Mutating a nanobody against ribosomal protein uL22

The target is large ribosomal subunit protein uL22: METKAKLKYARISPRKVRRVTDVIKGKKAGDAMINLEFLPHRGSKIVAKILKSAMANAEQKKVADPESMKVSGVFVDQGPTMKRMKPRAMGRADTIRKRSSHITVILEE

The starting nanobody, numbered sequentially rather than by an antibody scheme: QVQLVESGGGVVQTGDSLMLSCTVSGHPLSAYYMGWFRQTPRKQREFVAAISLFLERTIYGNSVKGRFTVSRDNAKNMVYLRMNSLKPEDTAVYFCAVSTRSSGGGLRVEDVLYWGQGTQVTVSS

All structures here are modelled, so every effect on binding is a prediction, not a measurement.

1. With P to I at position 28 and Y to R at position 32, both in CDR1, the binder is predicted to be a far weaker hit than the starting design. Its P28 only grazes target I34, whereas Y32 lies against target K28, G30, D31 and E67 and hydrogen-bonds to D31. The mutant has no reliable pose. Losing the ring is a plausible cause, but the mutations are not separated, and both are dropped.

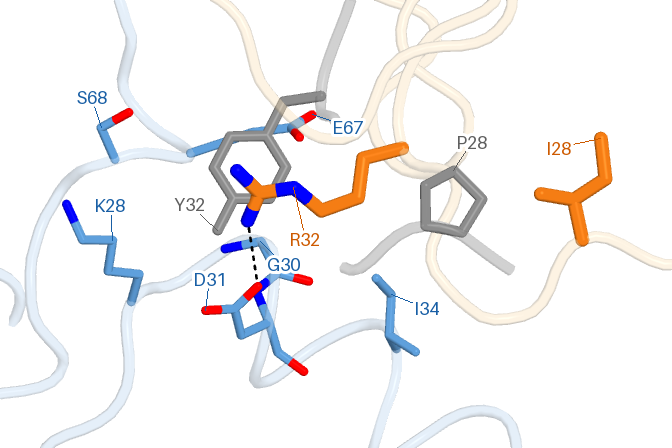
P to I at position 28 and Y to R at position 32 near target K28, D31, I34 and E67, with old side chains gray, new ones orange and target residues blue. In every panel, a dashed line is a polar contact in that particular model; the text counts only contacts that most of the models share.

2. After Y to L at position 33 in CDR1, the binder is predicted to hold the target more tightly than the starting design does. Y33 hydrogen-bonds to target D65 and the backbone of A64. Leucine merely brushes D65, but binder R57 gains a salt bridge to that aspartate, suggesting that the smaller side chain makes room for a charge pair. L33 is kept.

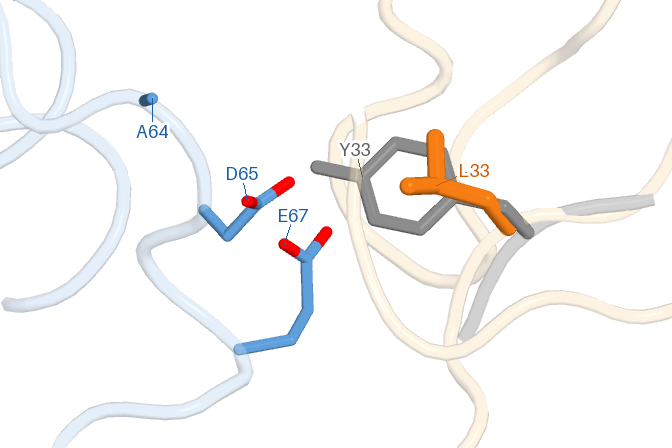
Y to L at position 33, beside target A64, D65 and E67.

3. Carrying H to K at position 27 in CDR1, the binder is expected to bind far worse than the best design so far. H27 rests on target I34 and F38, a hydrophobic patch on a helix. The lysine variant cannot be placed with confidence, so its contacts offer no explanation. The mutation is set aside.

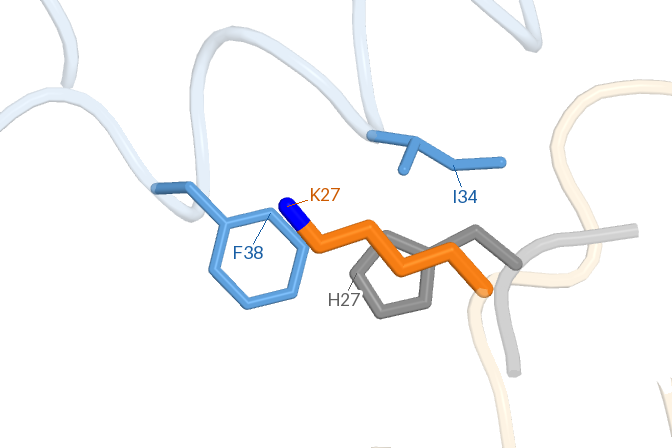
H to K at position 27, laid onto the earlier pose near target I34 and F38.

4. With F to Q at position 54 in CDR2, the binder is a far weaker predicted hit than the best design so far. F54 nestles against target G30, M33, I34 and M55, and its backbone hydrogen-bonds to target K52. No dependable pose emerges with glutamine, whose polar amide probably suits this greasy surface poorly. F54 stays.

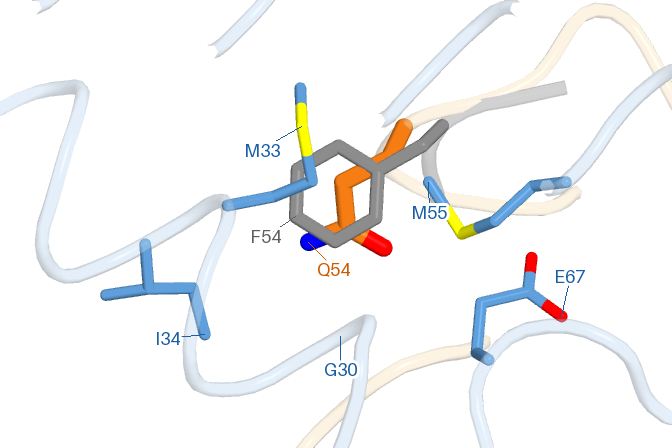
F to Q at position 54, among target G30, M33, I34 and M55.

5. After F to N at position 54 and R to L at position 101, the modelled binder holds on far more loosely than the best design so far, and its placement is uncertain. Before the change, R101 in CDR3 only skims target D65. Another polar replacement for F54 could account for the loss, as in round 4, though position 101 may contribute. Neither mutation is kept.

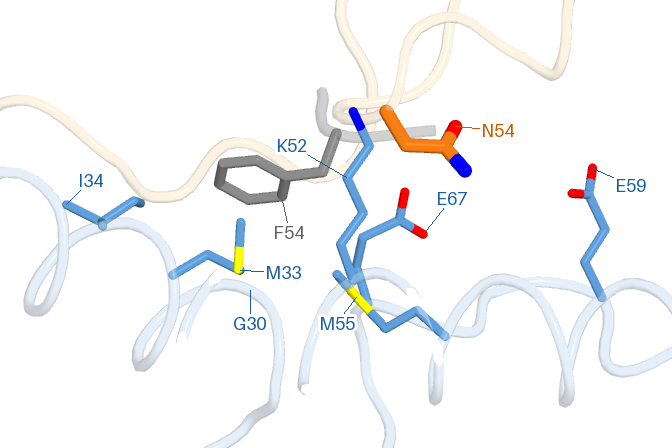
F to N at position 54, laid onto the earlier pose near target M33, I34 and M55.

6. Carrying L to V at position 53 in CDR2, the binder is predicted to bind better than the best design so far. L53 makes only glancing contact with target I34 and E67, and valine makes no lasting contact. The contacts do not explain the gain; perhaps the shorter, branched side chain helps the loop settle. V53 is carried forward with L33.

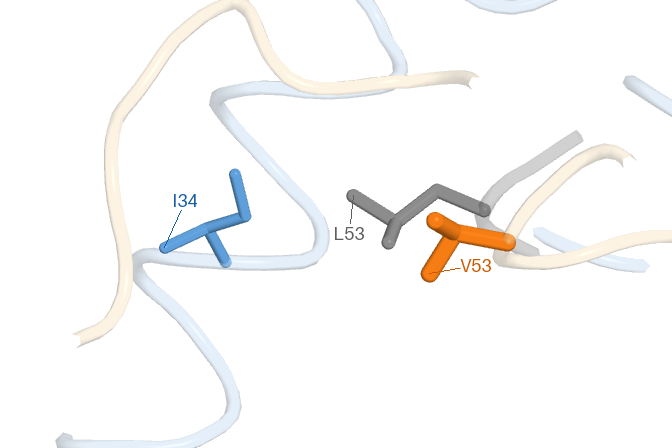
L to V at position 53, near target I34.

7. With H to K at position 27 and S to G at position 30, the binder is a stronger predicted hit than the best design so far. K27 retains the contact with target F38 and adds packing and a salt bridge with E37. Binder G30 preserves the backbone hydrogen bond to target D31, and binder R101 now leans on target D65. Lysine fares badly in round 3, so its value seems to depend on the flexible glycine, on V53, or on both. The pair is kept.

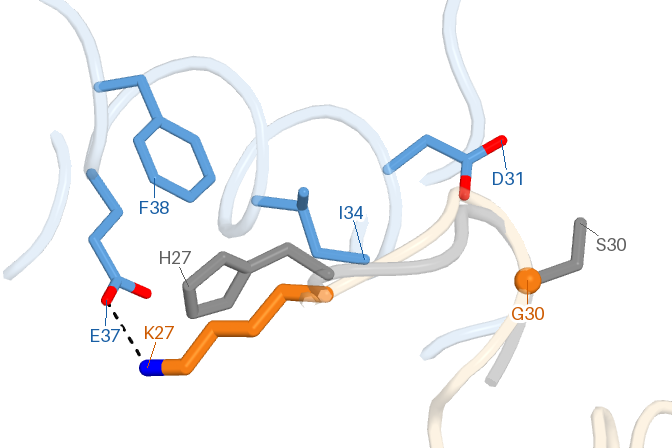
H to K at position 27 and S to G at position 30, with target D31, I34, E37 and F38.

8. After R to Y at position 57 in CDR2, the binder is expected to hold on far more loosely than the best design so far. R57 lies along target E59, hydrogen-bonds to the A64 backbone and forms salt bridges with D65 and E67. Tyrosine yields no convincing pose, probably because a neutral ring cannot complement this acidic cluster. R57 stays.

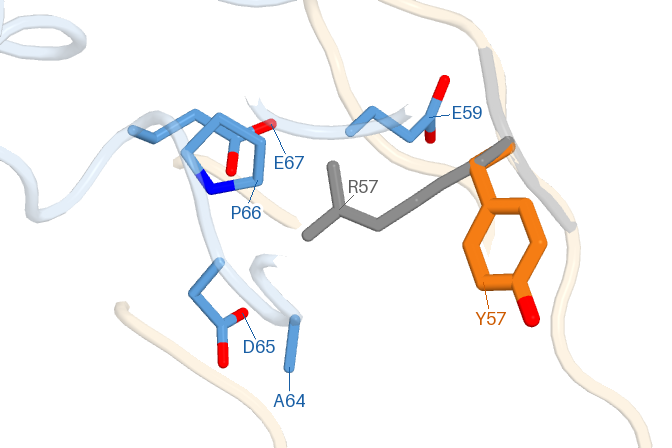
R to Y at position 57, laid onto the earlier pose near target E59, A64, D65 and E67.

9. Carrying K to F at position 27 and Y to L at position 32, the binder is computed to bind far worse than the best design so far. The mutations remove the charge that pairs with target E37 and the aromatic side chain that hydrogen-bonds to target D31. No trustworthy pose remains. Either loss could be responsible, and both mutations are discarded.

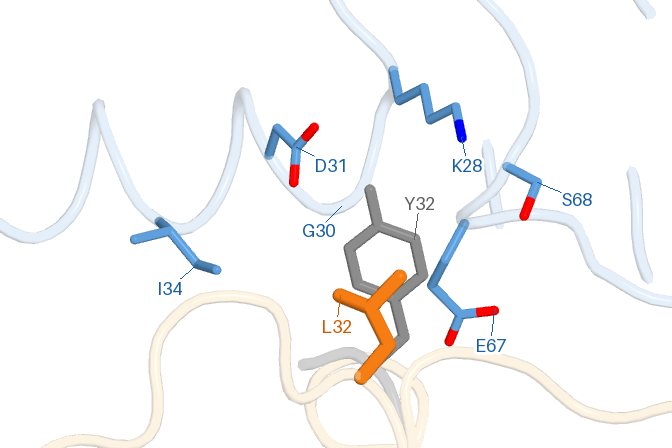
Y to L at position 32, beside target G30, D31 and E67.

10. With L to A at position 55 in CDR2, the binder is predicted to be a far weaker hit than the best design so far. L55 fits among target K52, M55, A56 and E59 on a helix and the nearby P66. The alanine variant has no reliable placement, and its methyl group is presumably too small to fill this space. L55 stays.

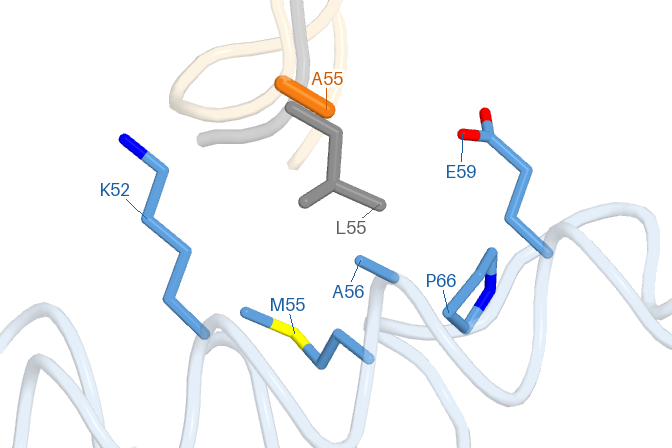
L to A at position 55, laid onto the earlier pose among target K52, M55, A56, E59 and P66.

11. After Y to W at position 32, the modelled binder holds on far more loosely than the best design so far. Tryptophan keeps tyrosine's contacts with target G30, D31 and E67, including a hydrogen bond to D31, and also reaches K28 and S68. However, binder R101 leaves target D65. The larger ring may shift the binder's seating, so touching more surface need not help. Y32 stays.

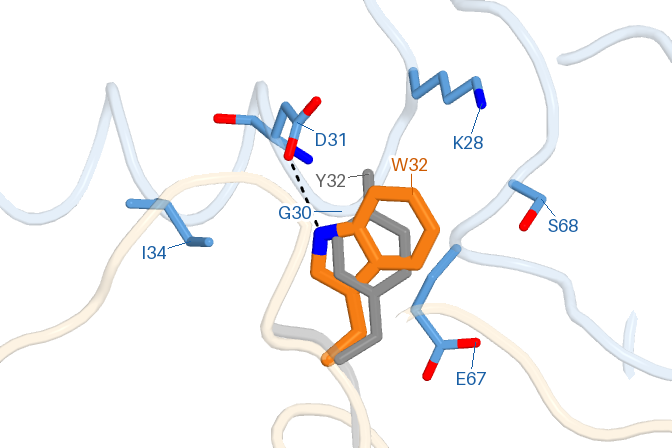
Y to W at position 32, with target K28, G30, D31, E67 and S68.

12. Carrying R to G at position 101, the binder is predicted to bind far worse than the best design so far. Glycine gives up arginine's packing against target D65. Binder S52 gains a hydrogen bond to target E67, but binder K27 loses its packing with target E37, and binder L29 leaves target D31 and I34. The arginine may therefore steady the interface well beyond CDR3, and it is retained.

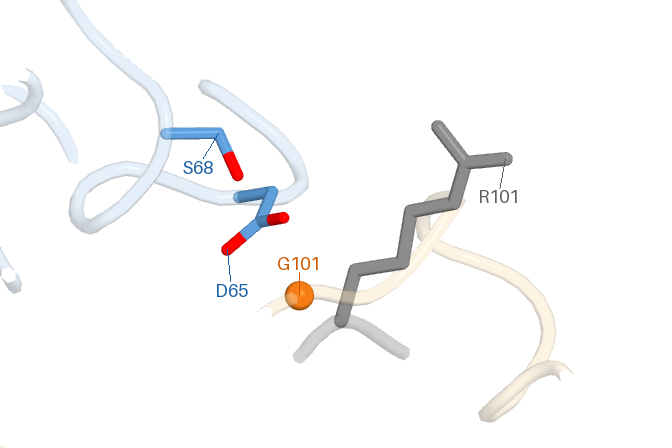
R to G at position 101, near target D65 and S68.

13. With R to S at position 57, the binder is a weaker predicted hit than the best design so far. Serine hydrogen-bonds to target E59 but forfeits arginine's links to A64, D65 and E67. Binder L55 also loses target K52, and binder R101 loses D65. As in round 8, the missing positive charge is the likely cost, with small serine perhaps easier to accommodate than tyrosine. R57 stays.

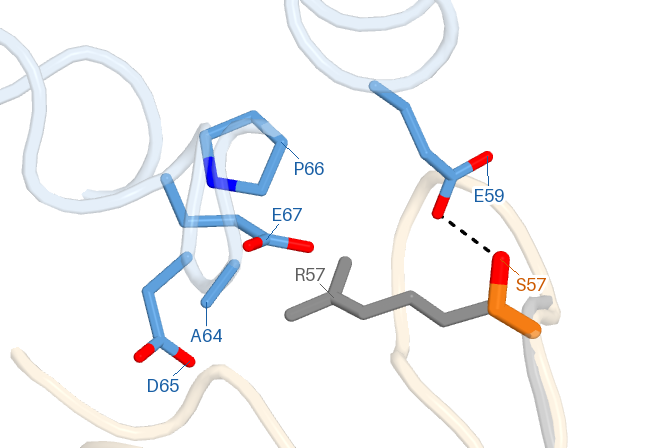
R to S at position 57, beside target E59, A64, D65 and E67.

14. After Y to A at position 32 and L to T at position 33, the binder is expected to hold on far more loosely than the best design so far. A32 reaches only target E67, and T33 loses leucine's light touch on target D65. Binder K27, L55 and R101 also shed some packing. Uncovering target G30 and D31 probably matters, though threonine's share is unknown. Both mutations are dropped.

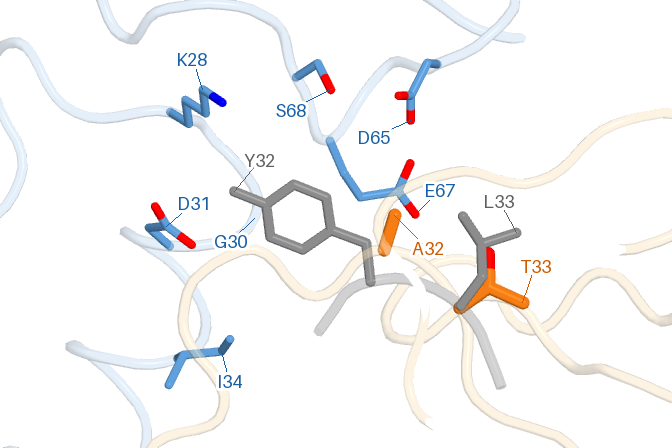
Y to A at position 32 and L to T at position 33, near target G30, D31, D65 and E67.

15. Carrying F to L at position 54, the binder is computed to bind far worse than the best design so far. Leucine still meets target M33 and M55 but loses target G30, I34 and the backbone hydrogen bond to K52. Binder Y32 picks up target S68, while binder R101 leaves D65. Hydrophobicity alone seems insufficient without the breadth of the phenyl ring. F54 stays.

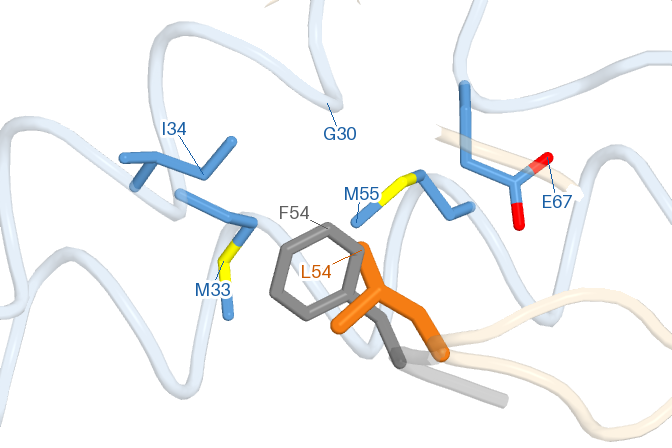
F to L at position 54, among target G30, M33, I34 and M55.

16. With S to G at position 52 in CDR2, the binder is a far weaker predicted hit than the best design so far. Serine only brushes target E67, and glycine has no persistent contact. Yet binder F54 and L55 both lose their hold on target K52, and binder R101 leaves D65. Glycine may loosen the loop that presents these hydrophobic residues. S52 stays.

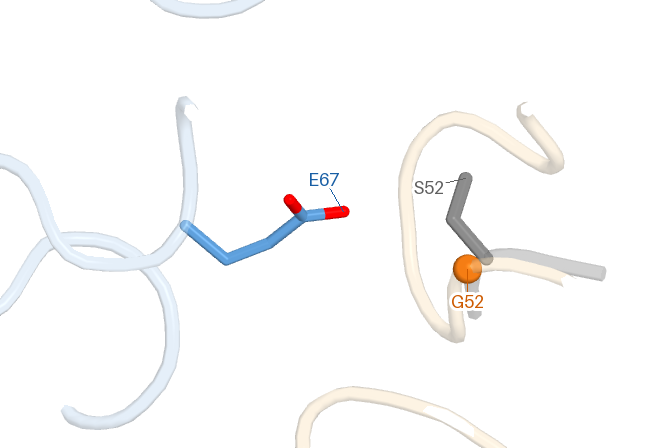
S to G at position 52, near target E67.

17. After L to V at position 29 in CDR1, the binder is predicted to hold on far more loosely than the best design so far. L29 presses against target D31 and I34, whereas valine scarcely reaches D31. Packing also disappears between binder K27 and target E37, and between binder R101 and target D65. The same shortening that helps at position 53 appears costly where leucine spans the gap to the target. L29 stays.

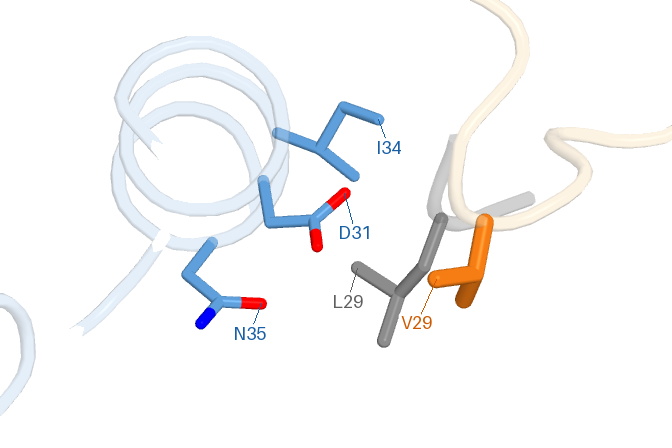
L to V at position 29, beside target D31, I34 and N35.

18. Carrying S to H at position 52, the binder is expected to bind worse than the best design so far. Histidine turns a faint contact with target E67 into packing and a hydrogen bond. Meanwhile, binder K27 loses target E37, salt bridge included, and binder L55 loses target K52. The added bulk may displace more valuable contacts than it creates, and serine is retained.

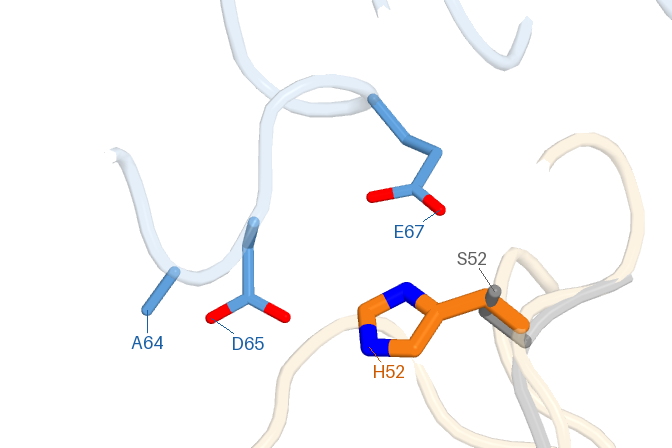
S to H at position 52, with target A64, D65 and E67.

19. With Y to F at position 32 and L to M at position 55, the binder is a far weaker predicted hit than the best design so far. F32 keeps the ring contacts and adds target K28, but lacks the hydroxyl for a hydrogen bond to D31. The new methionine trades target K52 and E59 for E67, which binder S52 and F54 now also engage. Binder K27 loses target E37, and binder F54 loses its backbone bond to K52. Neither mutation can be singled out, and neither is kept.

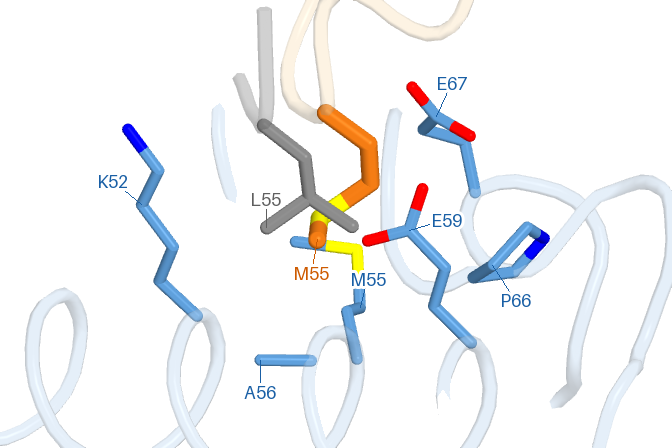
L to M at position 55, among target K52, M55, A56, E59, P66 and E67.

The best design overall comes from round 7 and is predicted to bind far better than the start. It carries H to K at position 27, S to G at position 30, Y to L at position 33 and L to V at position 53.

Its sequence: QVQLVESGGGVVQTGDSLMLSCTVSGKPLGAYLMGWFRQTPRKQREFVAAISVFLERTIYGNSVKGRFTVSRDNAKNMVYLRMNSLKPEDTAVYFCAVSTRSSGGGLRVEDVLYWGQGTQVTVSS

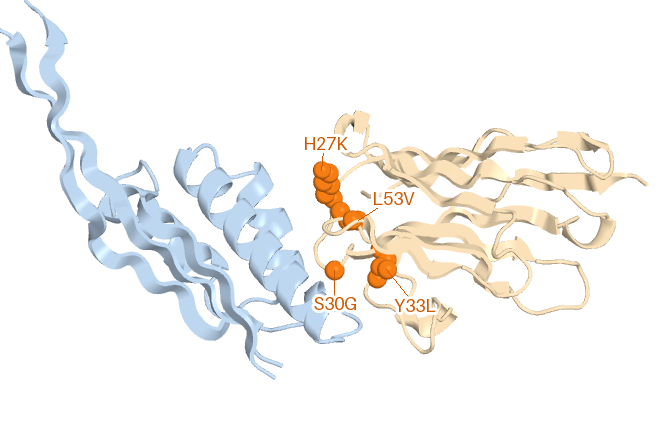
The final complex, with the target pale blue, the binder pale orange and side chains that differ from the start as orange spheres.

Against this target, the predictions favor a closely fitted hydrophobic center supplied by CDR2. Binder position 54 needs a broad aromatic side chain over target G30, M33, I34 and M55, and position 55 suits a leucine between target K52, A56, E59 and P66. Beside them, a long positive side chain at binder position 57 meets the target's acidic D65 and E67. CDR3 also engages D65, through packing by R101 and hydrogen bonds from S102.

In CDR1, the predictions favor leucine at position 29 against target D31 and I34, and tyrosine at position 32 for both packing and a hydrogen bond to D31. Lysine at position 27 pairs with target E37, but is favored only in the design that also has binder G30 and V53. Where direct contact is slight, modest side chains do best: binder L33, S52 and V53.

The changes to avoid, on these predictions, are shrinking binder positions 29, 54 or 55, making 54 polar, removing the arginine at 57 or 101, resizing the tyrosine at 32, and putting glycine or histidine at 52. A new local contact is worth little if the modelled binder gives up its fit elsewhere to make it.